The starting design is an antibody Fv modelled against a bacterial UspA domain-containing protein. All structures and outcomes here are computational predictions, and none has been measured experimentally.

Target sequence: MKILVGYDGTNAAKEALNLVKMHAKSFGATVDIVTSMEKGTENERERIEQAERGLEWAKSLFEDDNLECNTHLLIRGLAPGEDLVQFAEENQVDEIVVGVKRRSKVGKLLMGSTAQFIILQASCPVVSVK

Starting design: VH: QVQLQESGPGLVKPSETLSLTCTVSGFKIRGSDWHWVRQAPGKGLEWLGVISSSGRTNYNTPFTSRLTISVDTSKNQFSLKLSSVTAADTAVYYCARQYFSVLQHWGQGTLVTVSS VL: EIVLTQSPDFQSVTPKEKVTITCRASQSILYMLHWYQQKPDQSPKLLIKHALLLHSGIPSRFSGSGSGTDFTLTINSLEAEDAATYYCQQSHSTPYTFGQGTKLEIK

Here is the predicted structure of the unmutated complex.
Amino acid sequence: MKILVGYDGTNAAKEALNLVKMHAKSFGATVDIVTSMEKGTENERERIEQAERGLEWAKSLFEDDNLECNTHLLIRGLAPGEDLVQFAEENQVDEIVVGVKRRSKVGKLLMGSTAQFIILQASCPVVSVK
Amino acid sequence: QVQLQESGPGLVKPSETLSLTCTVSGFKIRGSDWHWVRQAPGKGLEWLGVISSSGRTNYNTPFTSRLTISVDTSKNQFSLKLSSVTAADTAVYYCARQYFSVLQHWGQGTLVTVSS
Amino acid sequence: EIVLTQSPDFQSVTPKEKVTITCRASQSILYMLHWYQQKPDQSPKLLIKHALLLHSGIPSRFSGSGSGTDFTLTINSLEAEDAATYYCQQSHSTPYTFGQGTKLEIK
């Protein structure tokens, strides 16, 4: 079993990592942690470096429990949702876990465009974490 | 900490199968993507293919009919088989580990000569 | 497939000089371009990752720049130990490809 988790450094993404850790222990699953970056024109060196540090931190959460985990930094010209869905198909991922920030307007839960795209377009189960 | 070591016969006869093994230490093989790269004497580097942690493979176009990459998780090894070899397959063969989508860790390489 | 073309193929250089090696991709690969150094009878050694980032343990005289189709490796003050062949490599799309190499020699 292979679980994909998108990581962008947000608290929602960190909560998603916690859930993936529990699922990986329970199912004996391997984990792919993916950061997808759209191209920017400024501070790219710092952004790429920060993404690597974030992925290294995220991977360390799985090493303490001796869980099998691989990290990927993708800069392929795709929006993050598109990139994760494509990665999941290319790598035969069984489950996608995505962090979803609650964005409240008058008490309503709103979902970001990346998470919405993944939920609607992925061909495997998607687990959202708040 | 991650160490990769290629092993296998240094001499292979034409038309036979070249077979190499990469032994991985310091890391579990199921947690990464693993590549083979070769270099003919006096020539540049040539990417052969990759095997993912799920067992999915992707081979460079000229090799799709002759190349097999496989994993033995119990031995923490991955291997390369190249069938129907000719003198053109004489090269140093490297195994490599992908990390952050970059080939960051390389084995020492092993020379395989295809000769009668 | 993405072709990487390096320039020059060969350069004889004086110590302490600035050296520039270029790599041109046949299509945009954004920042998915990496630089390797290879000394005789050794495996390739990663220098620069994602066009811009110096790999851990690599001397600061090495730097990378560029994006899209045009990339540059710079050695700001060449040392004798930098005599080697340099390769660019893309990981944007399979098959992964290498440039043809640039050989640097001292004088």
């Amino acid at each position: 079993m292979k679980i994909l988790v998108g990581y962008d450094g947000t608290n929602a993404a960190k909560e998603a990592l916690n859930l993936v850790k529990m699922h990986a222990k329970s199912f004996g699953a391997t984990v792919d942690i993916v950061t997808s970056m759209e191209k920017g024109t400024e501070n790219e060196r710092e952004r790429i470096e920060q993404a690597e540090r974030g992925l290294e931190w995220a991977k360390s959460l799985f090493e303490d429990d001796n869980l099998e985990c691989n990290t990927h930094l993708l800069i392929r010209g795709l929006a993050p949702g598109e990139d994760l869905v494509q990665f999941a198909e290319e790598n035969q991922v069984d489950e996608i876990v995505v962090g979803v920030k609650r964005r409240s307007k008058v008490g309503k839960l709103l979902m970001g465009s990346t998470a919405q795209f993944i939920i609607l377009q992925a061909s495997c189960p998607v687990v959202s974490v708040k | 900490q991650v160490q990769l070591q290629e092993s296998g016969p240094g001499l292979v006869k034409p038309s036979e199968t070249l077979s190499l093994t990469c032994t991985v230490s310091g890391f579990k093989i199921r947690g990464s993507d693993w590549h083979w790269v070769r270099q003919a004497p006096g020539k540049g580097l040539e990417w052969l293919g990759v095997i993912s942690s799920s067992g999915r493979t992707n081979y460079n176009t000229p090799f799709t009919s002759r190349l097999t990459i496989s994993v033995d998780t119990s031995k923490n090894q991955f291997s390369l088989k190249l069938s129907s070899v000719t003198a053109a397959d004489t090269a140093v063969y490297y195994c490599a580990r992908q990390y952050f989508s970059v080939l960051q860790h390389w084995g020492q390489g092993t020379l395989v000569t295809v000769s009668s | 497939e993405i072709v990487l073309t390096q320039s020059p193929d060969f350069q004889s250089v004086t110590p302490k000089e600035k050296v520039t090696i270029t790599c041109r991709a046949s299509q945009s690969i954004l920042y998915m371009l990496h630089w390797y150094q290879q000394k005789p009878d050794q495996s390739p050694k990663l220098l620069i990752k994602h066009a811009l980032l110096l790999h851990s343990g690599i001397p600061s005289r090495f730097s990378g720049s560029g994006s899209g189709t045009d990339f540059t490796l710079t050695i700001n003050s060449l040392e004798a130990e930098d005599a080697a062949t340099y390769y660019c490599q893309q990981s944007h799309s399979t098959p992964y490809t290498f440039g043809q190499g640039t050989k640097l020699e001292i004088k």

Numbering is sequential along each chain, and binder residues are marked heavy or light. Heavy CDR3 sits where a target helix, carrying Glu52 and Lys59, meets a strand carrying Thr71 and Leu73. The light chain covers the earlier part of that helix and the target loop at Ile75, while heavy CDR1 and CDR2 reach target Glu68 and Glu90.

## Round 1

Q: Heavy Phe100 rests against target Glu52, Leu55, Glu56 and Thr71. What follows from changing Phe100 to Asn?

A: The change is predicted to boost binding greatly and is kept. Asn100 hydrogen-bonds to target Thr71, and their backbones also pair. This strand probably rewards hydrogen bonding more than aromatic bulk alone.

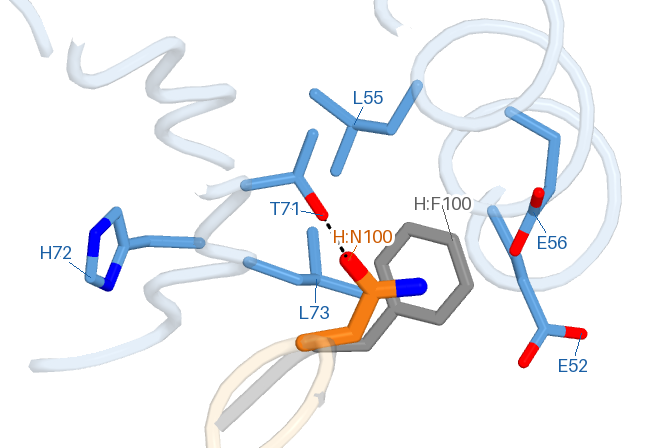
Heavy Phe100 (gray) to Asn (orange), with target residues including Glu52 and Thr71 in blue. Dashes in these pictures mark polar contacts in a single prediction; the discussion ignores those that don't recur across predictions.

## Round 2

Q: Light Leu52, in CDR2, lies against target Glu44 and Arg45. How does Leu52 to Ala fare?

A: It is far inferior by the score and is dropped. The model cannot place the binder reliably, perhaps because alanine is too short to support the packing against the helix.

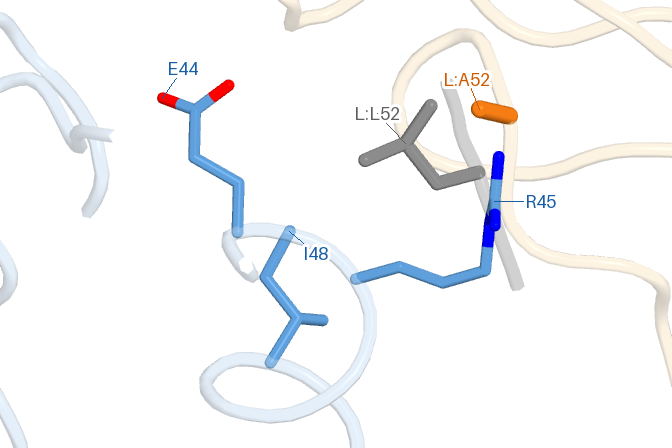
Light Leu52 to Ala, beside target Glu44, Arg45 and Ile48.

## Round 3

Q: Heavy Ser52, in CDR2, grazes target Asn91, while light Leu52 contacts target Glu44 and Arg45. What about heavy Ser52 to Gln with light Leu52 to Tyr?

A: The pair is strongly disfavored by the calculation and is discarded. No dependable arrangement emerges. Tyrosine may be too bulky here, though either change could be responsible.

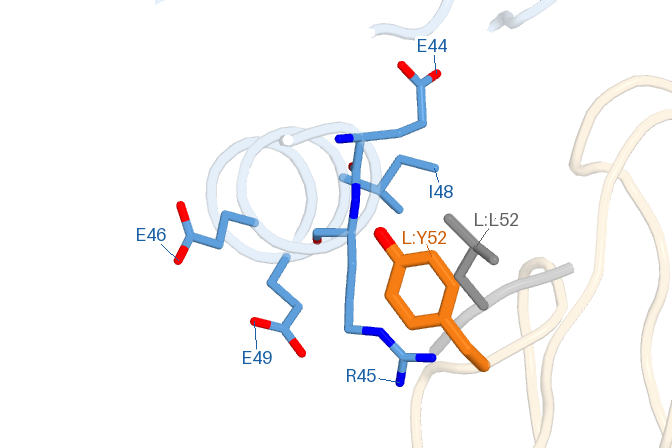
Light Leu52 to Tyr, beside target Glu44, Arg45 and Glu49.

## Round 4

Q: In the CDR1 loops, heavy Gly31 brushes target Cys69 and Asn70, and light Ile29 brushes target Ile75. Do Gly31 to Asp and Ile29 to Val help?

A: The score is about level, so neither is kept. Asp31 hydrogen-bonds to the backbone of target Cys69 but lies against target Glu68, where repulsion may cancel the gain. Val29 remains peripheral.

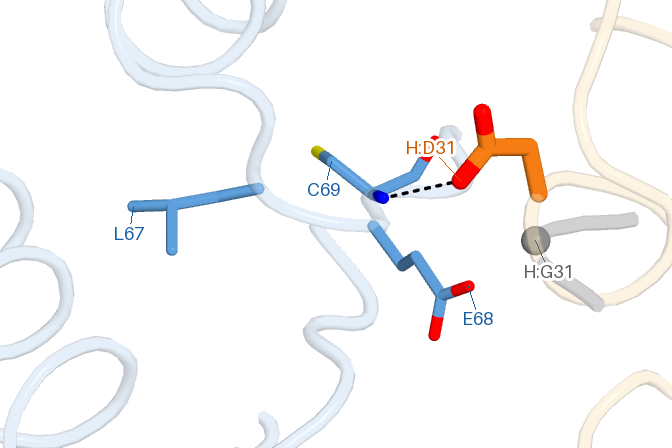
Heavy Gly31 to Asp, near target Glu68 and Cys69.

## Round 5

Q: Heavy Ser54 skims target Lys2 and Asn91, and light Leu53 meets target Arg45, Ile48 and Glu49. How do these CDR2 positions respond to Ser54 to Ala with Leu53 to Asn?

A: This variant is less likely to bind, by the model, and is set aside. Asn53 bonds to the backbone of target Arg45 but loses Glu49, while Ala54 makes little contact. Poorer helix packing is a plausible cause, but the changes are not separated.

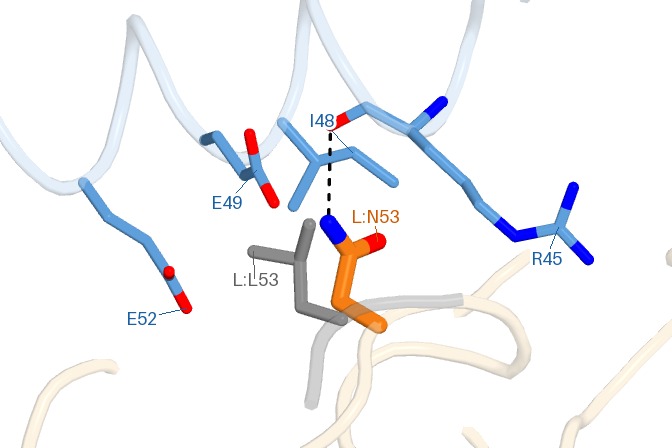
Light Leu53 to Asn, near target Arg45, Ile48 and Glu49.

## Round 6

Q: Heavy Val102, in CDR3, has no consistent contact with the target. What does Val102 to Arg do?

A: It is favored by the calculation and joins the best design so far. Arg102 forms a salt bridge with target Glu52, and light His50 gains a hydrogen bond to the backbone of target Leu73. The long, positive side chain probably helps by reaching an acidic surface that valine cannot.

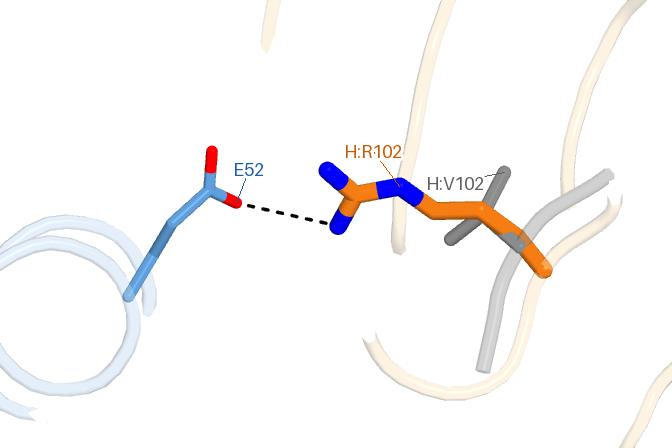
Heavy Val102 to Arg, with target Glu52.

## Round 7

Q: Heavy Ser52 hardly reaches target Asn91, while light Leu30, in CDR1, leans on target Lys39, Ile75 and Arg76. What comes of Ser52 to Lys with Leu30 to Gly?

A: The pair is superior by the score, and both are carried forward. Lys52 hydrogen-bonds to the backbone of target Glu90. Gly30 gives up packing, but light Tyr31 gains a backbone bond with target Ile75, and light Met32 and His50 add contacts nearby. Glycine may let the loop settle closer, although neither change can be credited alone.

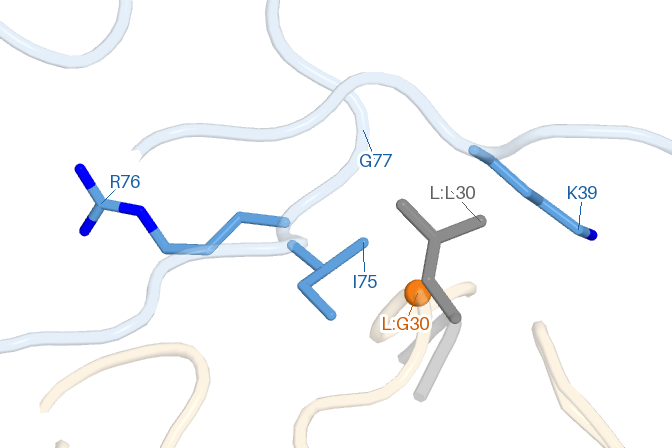
Light Leu30 to Gly, near target Lys39, Ile75 and Arg76.

## Round 8

Q: Heavy Ser101, in CDR3, hydrogen-bonds to the backbone of target Leu73. How does Ser101 to Trp compare?

A: It is predicted to diminish binding, so serine stays. Trp101 contacts target His72, Leu74 and Phe87, but heavy Asn100 loses its backbone pairing with target Thr71. The large ring seems to shift the loop out of its favored alignment.

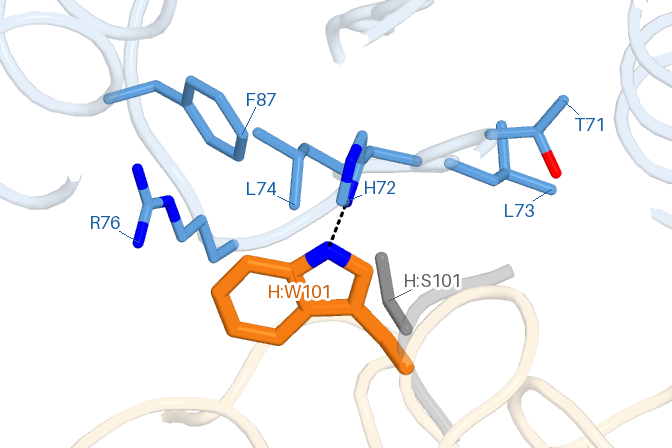
Heavy Ser101 to Trp, near target His72, Leu74 and Phe87.

## Round 9

Q: Heavy Tyr99, in CDR3, hydrogen-bonds to target Glu56 and rests on Lys59. What is the effect of Tyr99 to Phe?

A: Predicted binding is essentially unchanged, and tyrosine stays. Phe99 keeps the packing without the hydrogen bond, suggesting that the hydroxyl contributes little.

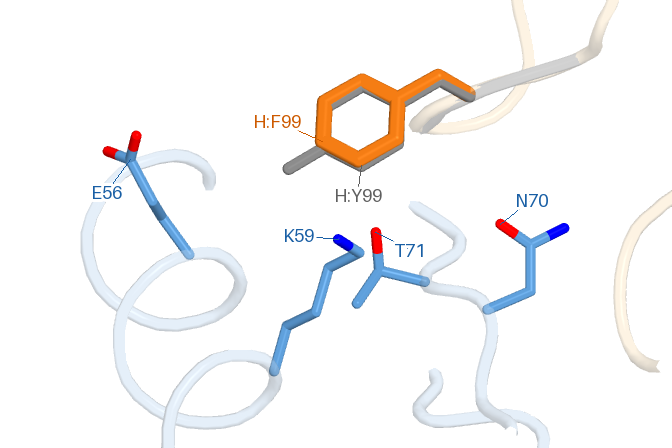
Heavy Tyr99 to Phe, beside target Glu56 and Lys59.

## Round 10

Q: Light Met32, in CDR1, lies along target Leu74, Ile75 and Arg76. What happens with Met32 to Gln?

A: The calculation has no clear preference, so methionine remains. Gln32 keeps those contacts and bonds to the backbone of target Ile75. The cost of removing water from the amide may offset that bond.

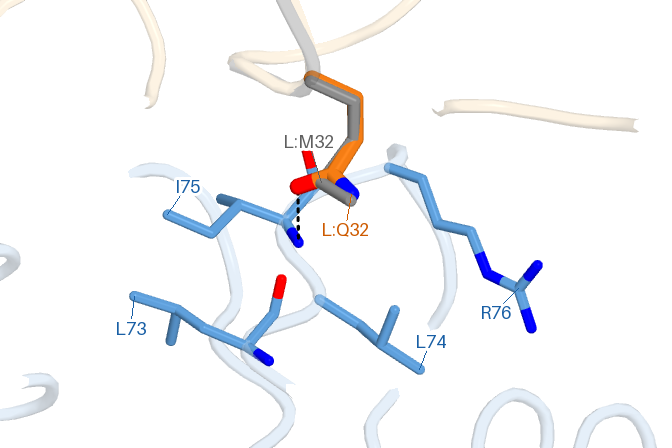
Light Met32 to Gln, beside target Leu74, Ile75 and Arg76.

## Round 11

Q: Heavy Lys28, in CDR1, grazes target Glu68, and heavy Asn100 bonds to target Thr71. How does Lys28 to Ser with Asn100 to His fare?

A: It roughly ties with the best design so far and is not adopted. Ser28 hydrogen-bonds to target Glu68. His100 preserves the bonds to target Thr71 and also reaches the helix, hinting that strand pairing matters more than side-chain size.

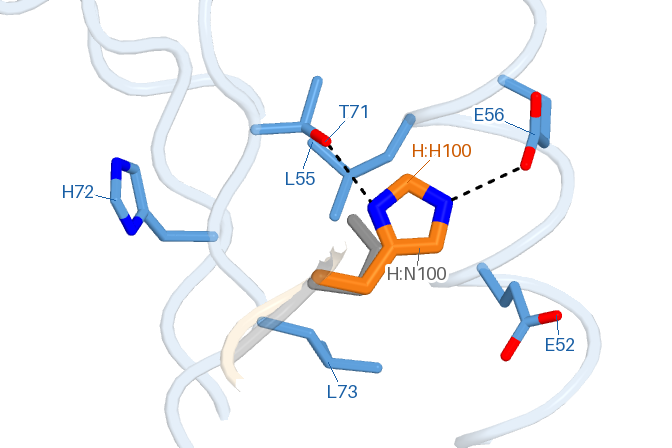
Heavy Asn100 to His, near target Glu52, Glu56 and Thr71.

## Round 12

Q: Light His92, in CDR3, touches target Arg76 and bonds to its backbone. Does His92 to Tyr alter the prediction?

A: The two are comparable by the score, and histidine is retained. Tyr92 keeps the packing but loses the bond, which appears dispensable.

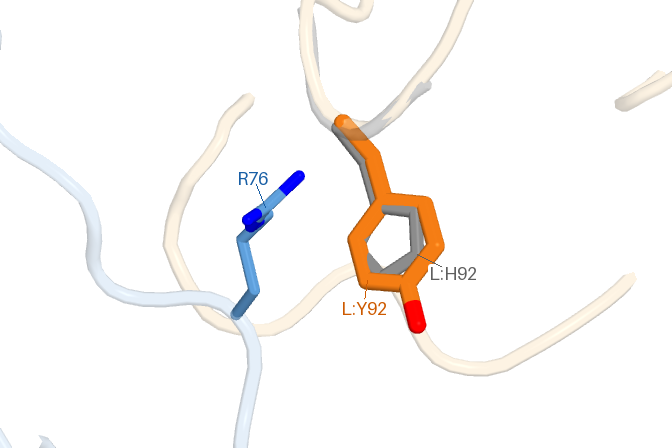
Light His92 to Tyr, with target Arg76.

## Round 13

Q: Heavy Ser54 now bonds to the backbone of target Asn91, and heavy Tyr99 contacts target Glu56 and Lys59. What about Ser54 to Thr with Tyr99 to Gly?

A: The variant is about as likely to bind, by the model, and is not kept. Thr54 rests on target Lys2, and Gly99 makes little contact. Heavy Arg97 and Gln98 gain hydrogen bonds to target Asn70, possibly compensating for the missing ring.

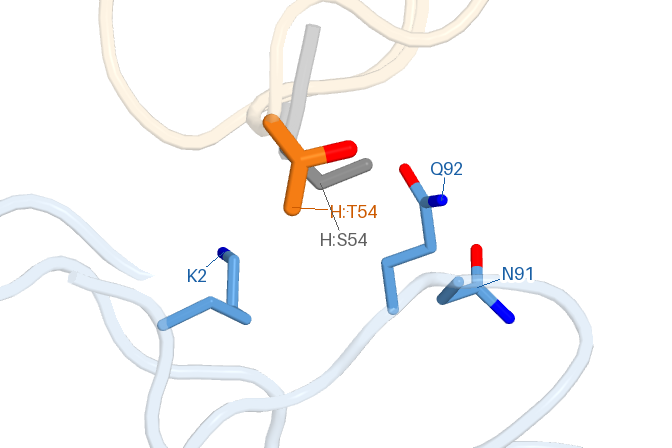
Heavy Ser54 to Thr, near target Lys2, Asn91 and Gln92.

## Round 14

Q: Heavy Lys28 only brushes target Glu68. What does Lys28 to Arg bring?

A: The score hardly moves, so lysine stays. Arg28 packs against and hydrogen-bonds to target Asn66, and the contacts do not explain why this yields no gain.

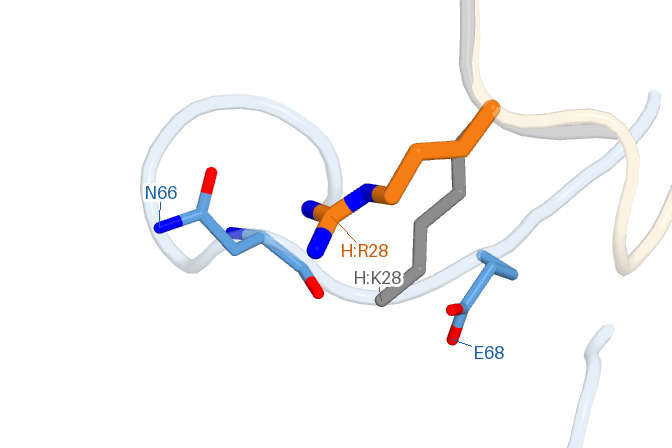
Heavy Lys28 to Arg, near target Asn66 and Glu68.

## The best design overall

The design from round 7 ranks highest and is far superior to the start by the score, with a confidently modelled interface. It carries heavy Ser52 to Lys, Phe100 to Asn and Val102 to Arg, plus light Leu30 to Gly.

Final design: VH: QVQLQESGPGLVKPSETLSLTCTVSGFKIRGSDWHWVRQAPGKGLEWLGVIKSSGRTNYNTPFTSRLTISVDTSKNQFSLKLSSVTAADTAVYYCARQYNSRLQHWGQGTLVTVSS VL: EIVLTQSPDFQSVTPKEKVTITCRASQSIGYMLHWYQQKPDQSPKLLIKHALLLHSGIPSRFSGSGSGTDFTLTINSLEAEDAATYYCQQSHSTPYTFGQGTKLEIK

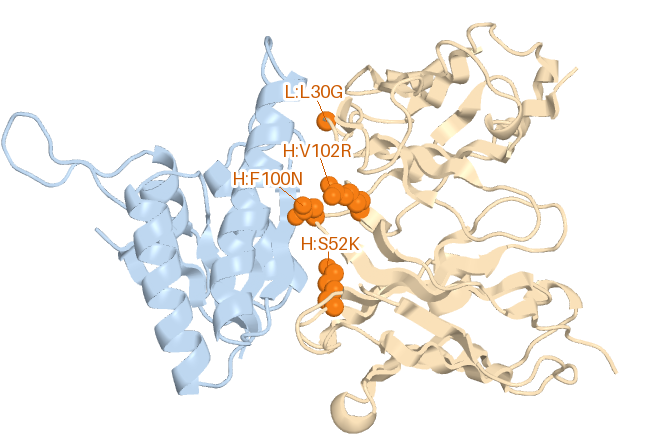
The final complex, with the target pale blue, the binder pale orange and the changed side chains as orange spheres.

## What this target wants

The predictions favor a heavy CDR3 that hydrogen-bonds along the target strand at Thr71 and Leu73, with a polar residue at heavy 100 and a small serine at heavy 101. They also favor positive charge facing target Glu52, supplied by heavy Arg102 and light Lys49. Leucines at light 52 and 53 cover the helix, while light Tyr31, Met32 and His50 surround target Ile75. Light Gly30 and heavy Lys52 are favored as a pair.

Heavy 28 and 99 and light 32 and 92 tolerate the substitutions tried. The model argues against alanine at light 52 and tryptophan at heavy 101 and, less certainly because they come in paired changes, tyrosine at light 52 and asparagine at light 53. Extra contacts alone do not ensure better predicted binding.